The target is a DUF2147 domain-containing protein from Maritimibacter: MNTHFLKPLATVAALALSGGAAHADTGLSGTWRTATYNGDYAFVRFGPCSGKICGVVTRTFGPDGEIEGGSLGKTIVINMEPVGGGQFEGGRIRRPDTGQSAPLKLKVNGGTMTVSACLGPLCRNETWNRVQ

The starting binder is a 91-residue minibinder: QKKLRAESYLEFFEEMAKEALEFLKKILEELEEEEEGTPDGNDFFEFLDKFSEYYTDEQTEELKKMFKSMNQSERREFIKEMIKMLEEFLQ

The two are predicted to dock like this:
């Protein structure tokens, strides 16, 4: 008759849950709020895709609150790869409706992320903020 | 049909690219004329100032240093390559 069998199982389950949360806090994974354009913004969730990292629009907002935007549920960032120092490269930001895209670089610094779309030396930079 | 917020980011970038393309074409025309004795082509620095919101300070400084180090033939080729990249994006 063992007297401690149930306690070890509960402890293992709690540790596994804690481990998952820690990884979400240190990198690109998780949900980010885009910069605002004409009063509009979105939440983008980053996670694994085909061995790389992709971003999917999970919520869309207009000036007066949440809306059902056309990108909702669509992948807008594809094929990001970590390159060290909180930096991610090799992927693209794309329009789901047209397929038009540009090379993308991301730099995560805690709760902020610099998002840079570049055509040669000409880049547009903006800041996205972590939501969760 | 509602605009998508990330699509608006690329749509805005597309409009900026059109403006930049027009400016760069004027720079190229002036660089092709400077071999006739015009002293310098600092119009590229004016380009960088006009579009400064699209560069970090580090990117701007690097581009200025690079352009200063180029001769006029190299400057023409650099501007042509920027034009080519923007035209390919916009087509």
């Amino acid at each position: 008759m063992n007297t401690h069998f149930l306690k070890p199982l509960a402890t293992v389950a709690a540790l596994a849950l804690s481990g998952g949360a820690a990884h979400a806090d240190t990198g690109l994974s998780g949900t980010w709020r885009t910069a605002t354009y004409n009063g509009d913004y979105a939440f983008v969730r980053f996670g694994p895709c085909s061995g790389k990292i992709c971003g999917v629009v999970t919520r869309t907002f207009g000036p007066d609150g949440e809306i059902e935007g056309g990108s909702l549920g669509k992948t807008i960032v594809i094929n990001m790869e970590p390159v060290g120092g909180g930096q991610f490269e090799g992927g693209r930001i794309r329009r789901p409706d047209t397929g038009q895209s540009a090379p993308l670089k991301l730099k995560v610094n805690g709760g902020t992320m610099t998002v840079s779309a570049c055509l040669g030396p000409l880049c547009r930079n903006e800041t996205w903020n972590r939501v969760q | 049909q509602k605009k998508l917020r990330a699509e608006s980011y690329l749509e805005f970038f597309e409009e900026m690219a059109k403006e930049a393309l027009e400016f760069l074409k004027k720079i190229l025309e002036e660089l092709e004329e400077e071999e006739e004795g015009t002293p310098d082509g600092n119009d590229f620095f004016e380009f960088l100032d006009k579009f400064s919101e699209y560069y970090t300070d580090e990117q701007t400084e690097e581009l200025k240093k690079m352009f200063k180090s180029m001769n006029q033939s190299e400057r023409r080729e650099f501007i042509k390559e920027m034009i080519k990249m923007l035209e390919e994006f916009l087509q």

The site is built from the target's strands and their connecting loops. Tyr37, Ile76, Ile93 and Trp128 offer nonpolar surface, as does the turn from Leu119 to Leu122, while Arg95, Arg124 and Glu126 supply charge. All structures and outcomes here are computed rather than measured, so any effect on binding is a prediction. Each step makes substitutions in the best binder so far, called the reference.

## Step 1: position 5

R5I scores above the starting design and becomes the reference. The start has no reliable pose, leaving no old contacts to compare. Ile5, in the binder's first helix, lies against target Asp40, Tyr41 and Ala42, and its backbone hydrogen-bonds to Ser71. A nonpolar side chain is probably easier to bury here than arginine.

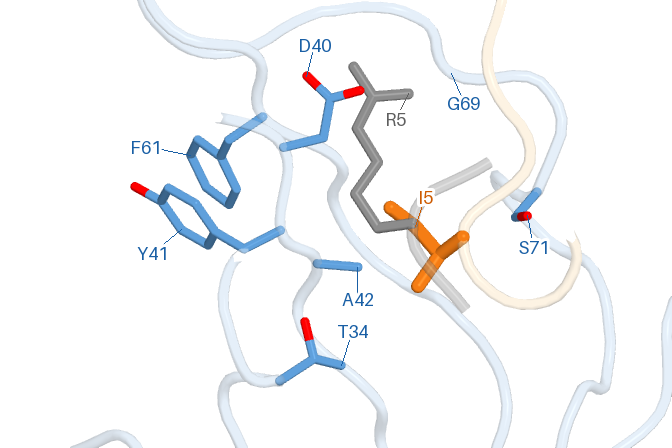
R5I near target Asp40, Tyr41, Ala42 and Ser71, with the old side chain gray, the new one orange and target residues blue. Dashes in these pictures mark polar contacts in a single prediction; the discussion ignores those that don't recur across predictions.

## Step 2: positions 6, 54 and 73

A6L, Y54E and S73E score about level with the reference, which stays. Binder residue 6 keeps target Ile76 and trades Arg95 for Ile93. Residue 54 keeps Arg124, loses Cys123 and gains a backbone hydrogen bond to Asn125, while residue 73 remains off the interface. Gains and losses may simply cancel.

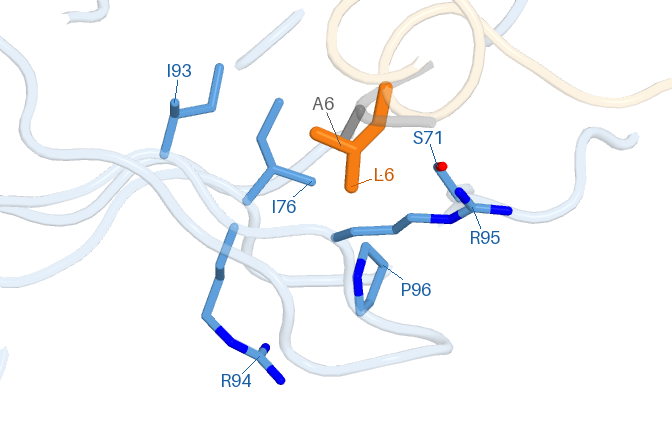
A6L beside target Ile76, Ile93 and Arg95.

## Step 3: positions 10, 13 and 55

With L10F, F13L and Y55L, the design scores far above the reference and replaces it. The binder's Leu10 reached only target Arg94 and Arg95; Phe10 also covers Ile93 and Gln100 through Ala102, as a flat ring can across strands. Residue 13 shrinks from a broad footprint to Ala117 alone, perhaps letting the helix settle. Leu55 gives up a hydrogen bond to the target's Pro121 backbone but contacts both Pro121 and Leu122. The individual contributions cannot be separated.

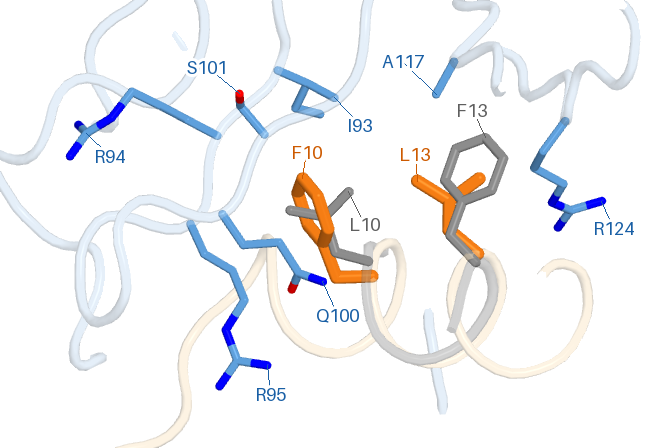
L10F and F13L with target Ile93, Arg95, Gln100, Ala117 and Arg124.

## Step 4: positions 12 and 59

F12D with Q59N scores above the reference, and both are carried forward. The binder's Phe12 merely leaned on target Arg124, whereas Asp12 adds a salt bridge. Binder Leu13 and Tyr54 now meet that arginine too. Residue 59 only loses a glancing contact with Pro121, so the charge pair is the likelier explanation.

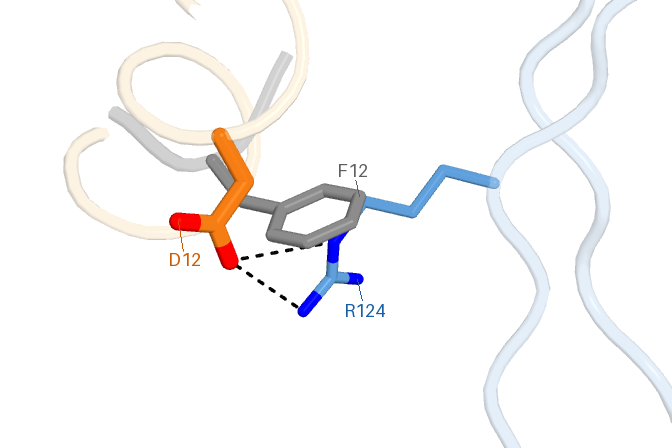
F12D next to target Arg124.

## Step 5: positions 2, 4, 16 and 51

The combination K2R, L4K, M16W and F51Y scores below the reference. Binder Arg2 gains a salt bridge to target Asp40, Lys4 trades Asp97 for Ser71, and Trp16 extends beyond Leu119 and Leu122 to Cys123 and Arg124. But residue 51 leaves Leu122, and binder Tyr9 loses hydrogen bonds to the backbone of target Ala117 and Arg124. The bulky tryptophan may be displacing its neighbors.

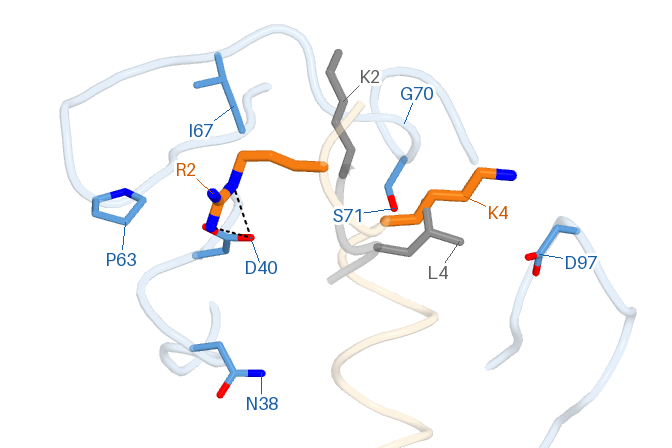
K2R and L4K near target Asp40, Ile67, Gly70 and Ser71.

## Step 6: positions 3, 8, 10 and 89

K3D, S8D, F10L and F89L together score below the reference. Binder residue 3 stays peripheral and residue 8 stays on target Tyr37. Leu10 reaches Ala102 but loses Gln100, and Leu89 retains only Leu119, dropping Gln100, Ala102 and a backbone hydrogen bond. Removing both rings uncovers the target's Gln100, a plausible cost.

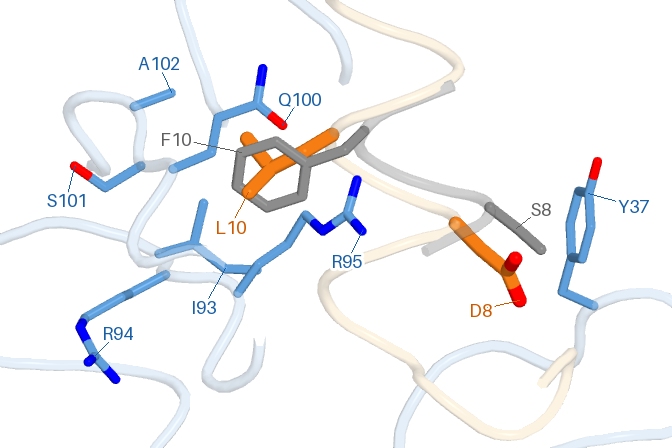
F10L and S8D with target Tyr37, Ile93, Arg95 and Gln100.

## Step 7: positions 54, 63 and 85

Y54L, L63M and M85R give a design that scores far below the reference. Binder Leu54 keeps the main-chain hydrogen bond with target Cys123 but no longer rests on Leu122 or Cys123. Residue 63 holds Pro121 as before. Where Met85 covered Leu119 and Gly120, Arg85 just grazes Gly120. The nonpolar turn loses cover, and a charge is likely a poor partner for it.

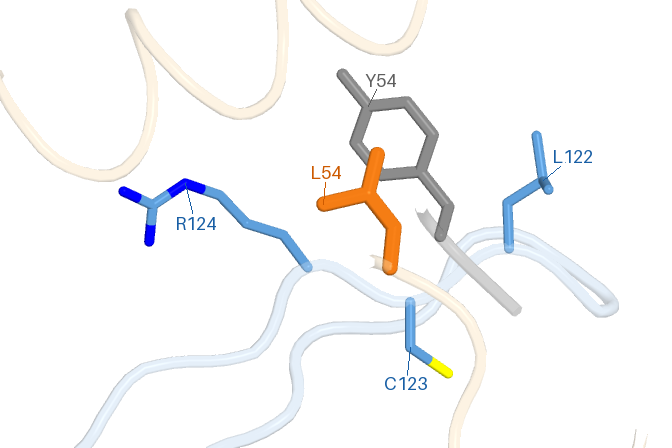
Y54L alongside target Leu122, Cys123 and Arg124.

## Step 8: position 8

S8N scores essentially the same as the reference and is not kept. Both binder side chains sit against target Tyr37, suggesting that either small polar residue will do.

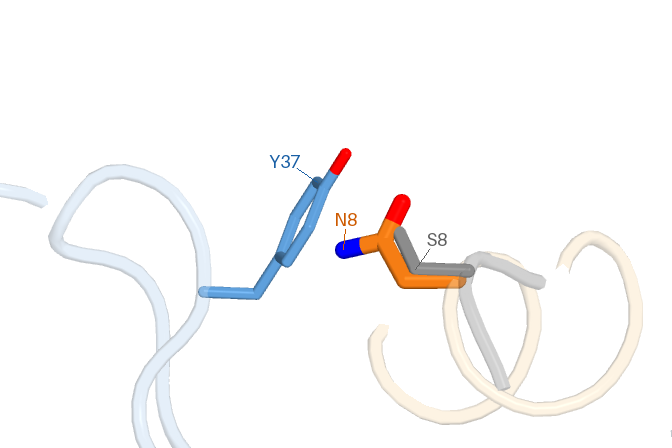
S8N beside target Tyr37.

## Step 9: positions 10 and 16

Pairing F10L with M16H scores far below the reference. The binder's Leu10 keeps target Ile93 through Arg95 but falls short of Gln100 and Ser101. His16, more polar and less flexible than methionine, loses both Leu119 and Leu122. Two separate patches are weakened together, which may explain the size of the drop.

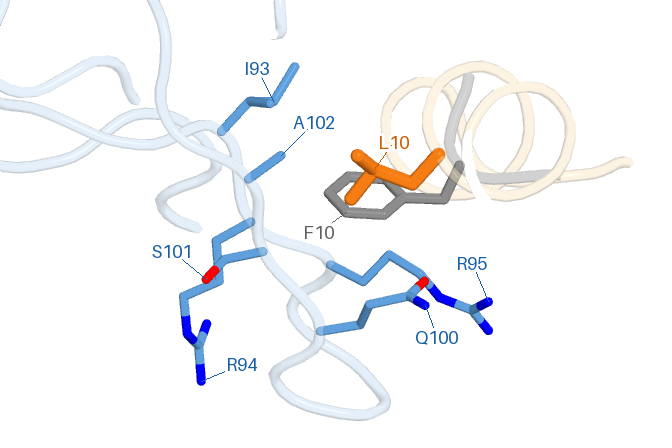
F10L over target Ile93, Arg94, Arg95, Gln100 and Ser101.

## Step 10: positions 2, 17 and 47

K2L, A17V and F47L score below the reference. Binder Leu2 finds target Ile67, residue 17 still only brushes Leu119, and residue 47 loses its faint contact with Leu122. Binder Met16 also slips off Leu119, and Phe51 off Leu122. The cause is unclear, though the binder's own core packing may have shifted.

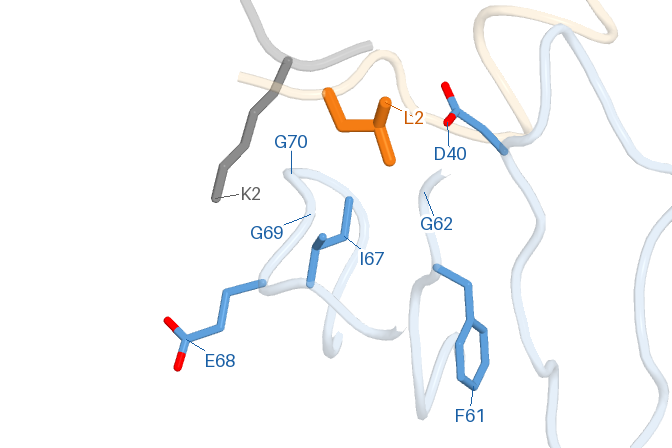
K2L near target Asp40, Phe61 and Ile67.

## Step 11: positions 3 and 13

With K3P and L13F, the binder scores below the reference. Residue 3 loses only a marginal contact with target Asp40. Phe13 adds Cys118 and Leu119 to Ala117 and Arg124, but binder Met16 loses Leu119 and Phe51 loses Leu122. As step 3 suggested, a ring here may crowd the interface, although the proline could also contribute.

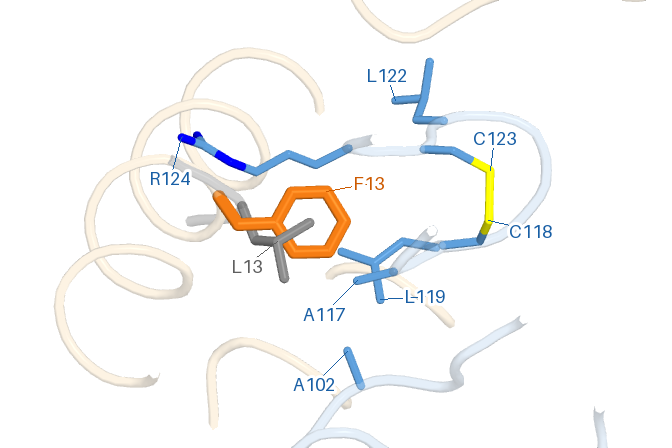
L13F among target Ala117, Cys118, Leu119 and Arg124.

## Step 12: positions 4, 10 and 12

The set L4P, F10W and D12L scores below the reference. Binder Pro4 swaps target Asp97 for Ser71, and Trp10 swaps Arg94 for Ala102, while binder Glu14 loses its hydrogen bond to Gln100. Leu12 touches Tyr37 and Arg124 but cannot form the salt bridge. Extra nonpolar bulk apparently does not repay these polar losses.

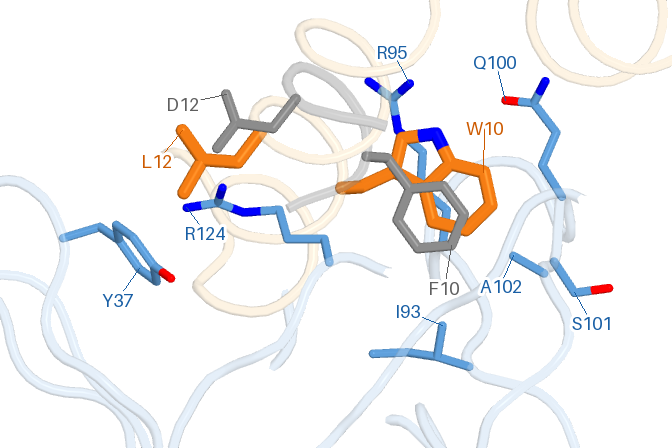
F10W and D12L with target Tyr37, Arg95, Gln100 and Arg124.

## Step 13: positions 4, 9 and 16

L4N, Y9R and M16F score below the reference. Binder Asn4 trades packing on target Gly70 and Asp97 for a hydrogen bond to Ser71, and Phe16 keeps methionine's partners. Tyr9 lay on Ile93, Ala117, Arg124 and Glu126, hydrogen-bonding to the target backbone. Arg9 pairs with Glu126 and bonds to the Ala35 backbone, but abandons the rest. Uncovering Ile93 and Ala117 probably costs more than the salt bridge returns.

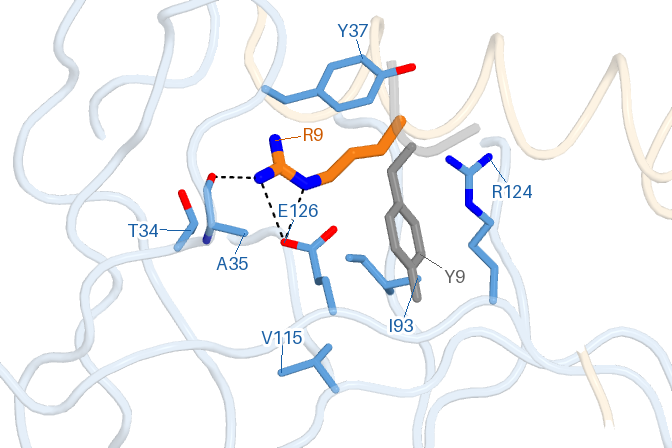
Y9R near target Ala35, Ile93, Arg124 and Glu126.

## Step 14: positions 7 and 54

E7D with Y54V scores far below the reference. Binder Asp7 keeps the salt bridge to target Arg95 but loses glutamate's packing there. Val54 keeps only the main-chain bond with Cys123, losing tyrosine's packing from Leu122 through Arg124. Both aliphatic replacements at 54 thus accompany large drops, whereas glutamate did not, perhaps because its charge suits Arg124.

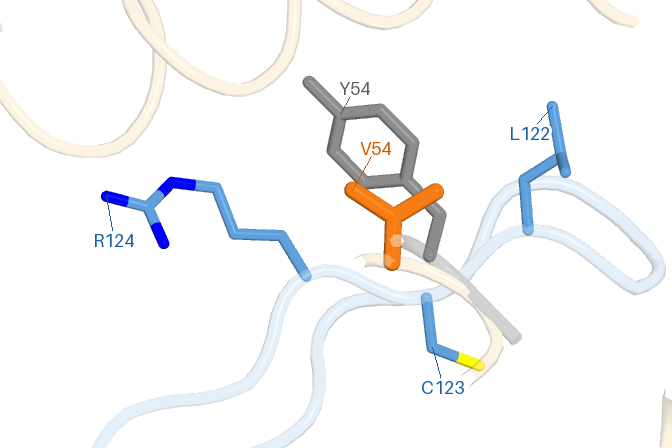
Y54V beside target Leu122, Cys123 and Arg124.

## Step 15: positions 5, 9, 54 and 85

Together, I5F, Y9L, Y54F and M85I score above the reference and are all adopted. Binder residue 5 keeps target Thr34 but leaves Asp40 through Ala42 and Ser71 for a largely hydrophobic pocket of Tyr37, Ile76, Ile93, Glu126 and Trp128. Leu9 gives up Glu126 and tyrosine's hydrogen bonds while retaining Ile93, Ala117 and Arg124; its smaller size may make room for Phe5. Phe54 loses Arg124 but holds Leu122 and Cys123, and Ile85 keeps methionine's contacts.

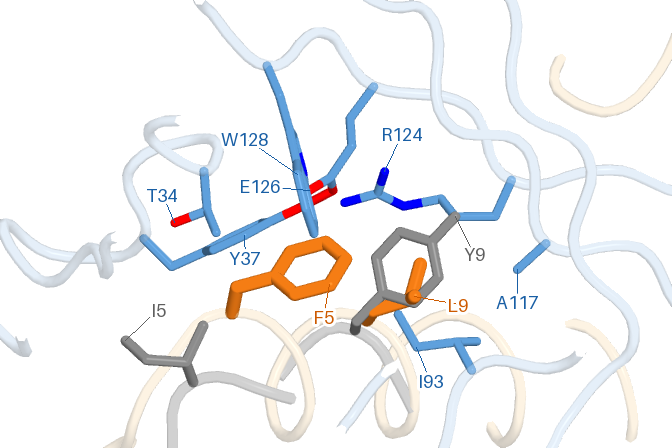
I5F and Y9L among target Tyr37, Ile93, Ala117, Glu126 and Trp128.

## Step 16: positions 12, 16, 55 and 85

D12E, M16K, L55I and I85L score far below the reference. Binder Glu12 preserves the salt bridge to target Arg124. However, Lys16 loses Leu119 and Leu122, Ile55 loses Pro121, and Leu85 loses Leu119 and hardly reaches Gly120. These losses all fall on the nonpolar turn, the likely source of the drop.

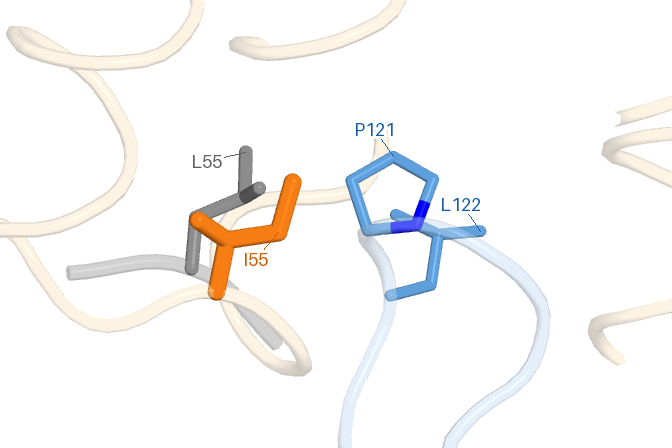
L55I next to target Pro121 and Leu122.

## The final design

The best design is the one from step 15: QKKLFAESLFEDLEEMAKEALEFLKKILEELEEEEEGTPDGNDFFEFLDKFSEFLTDENTEELKKMFKSMNQSERREFIKEMIKILEEFLQ

It scores far above the start and has a confidently predicted interface. Its net substitutions are R5F, Y9L, L10F, F12D, F13L, Y54F, Y55L, Q59N and M85I.

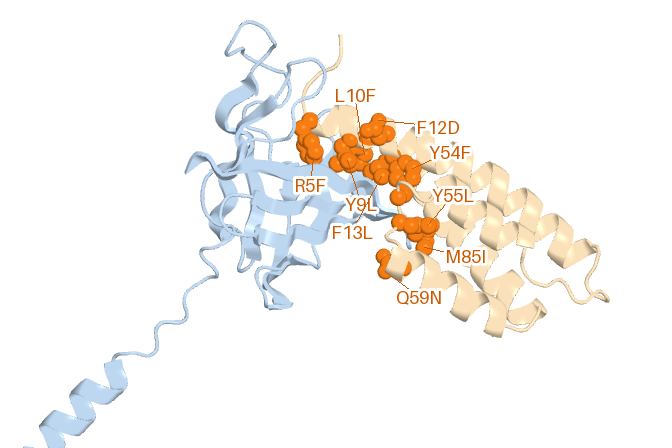
The final complex, with the target pale blue, the binder pale orange and side chains that differ from the start as orange spheres.

## What this target wants

The predictions favor a helix laying nonpolar side chains across the target's strands: phenylalanine at binder position 5 in the pocket by Trp128, leucine at 9 on Ile93 and Ala117, phenylalanine at 10 spanning Ile93 to Ala102, and leucine at 13. Acidic residues flank this stripe, with binder Asp12 meeting target Arg124 and binder Glu14 meeting Arg95 and Gln100.

They also favor enclosing the target's turn from Leu119 to Leu122 with binder Met16, Phe54, Leu55, Leu63, Met82, Ile85, Leu86 and Phe89. Position 54 adds a main-chain hydrogen bond to target Cys123, and does best with a ring that also packs there.

The predictions disfavor polar or charged side chains at binder positions 16 and 85, arginine at 9, leucine or valine at 54, leucine or tryptophan at 10, and bulky rings at 13 and 16. New contacts from binder position 2 bring no evident benefit. Most of these preferences are inferred from substitutions made in groups, so those that recur, such as keeping Phe10 and covering the turn, deserve the most weight.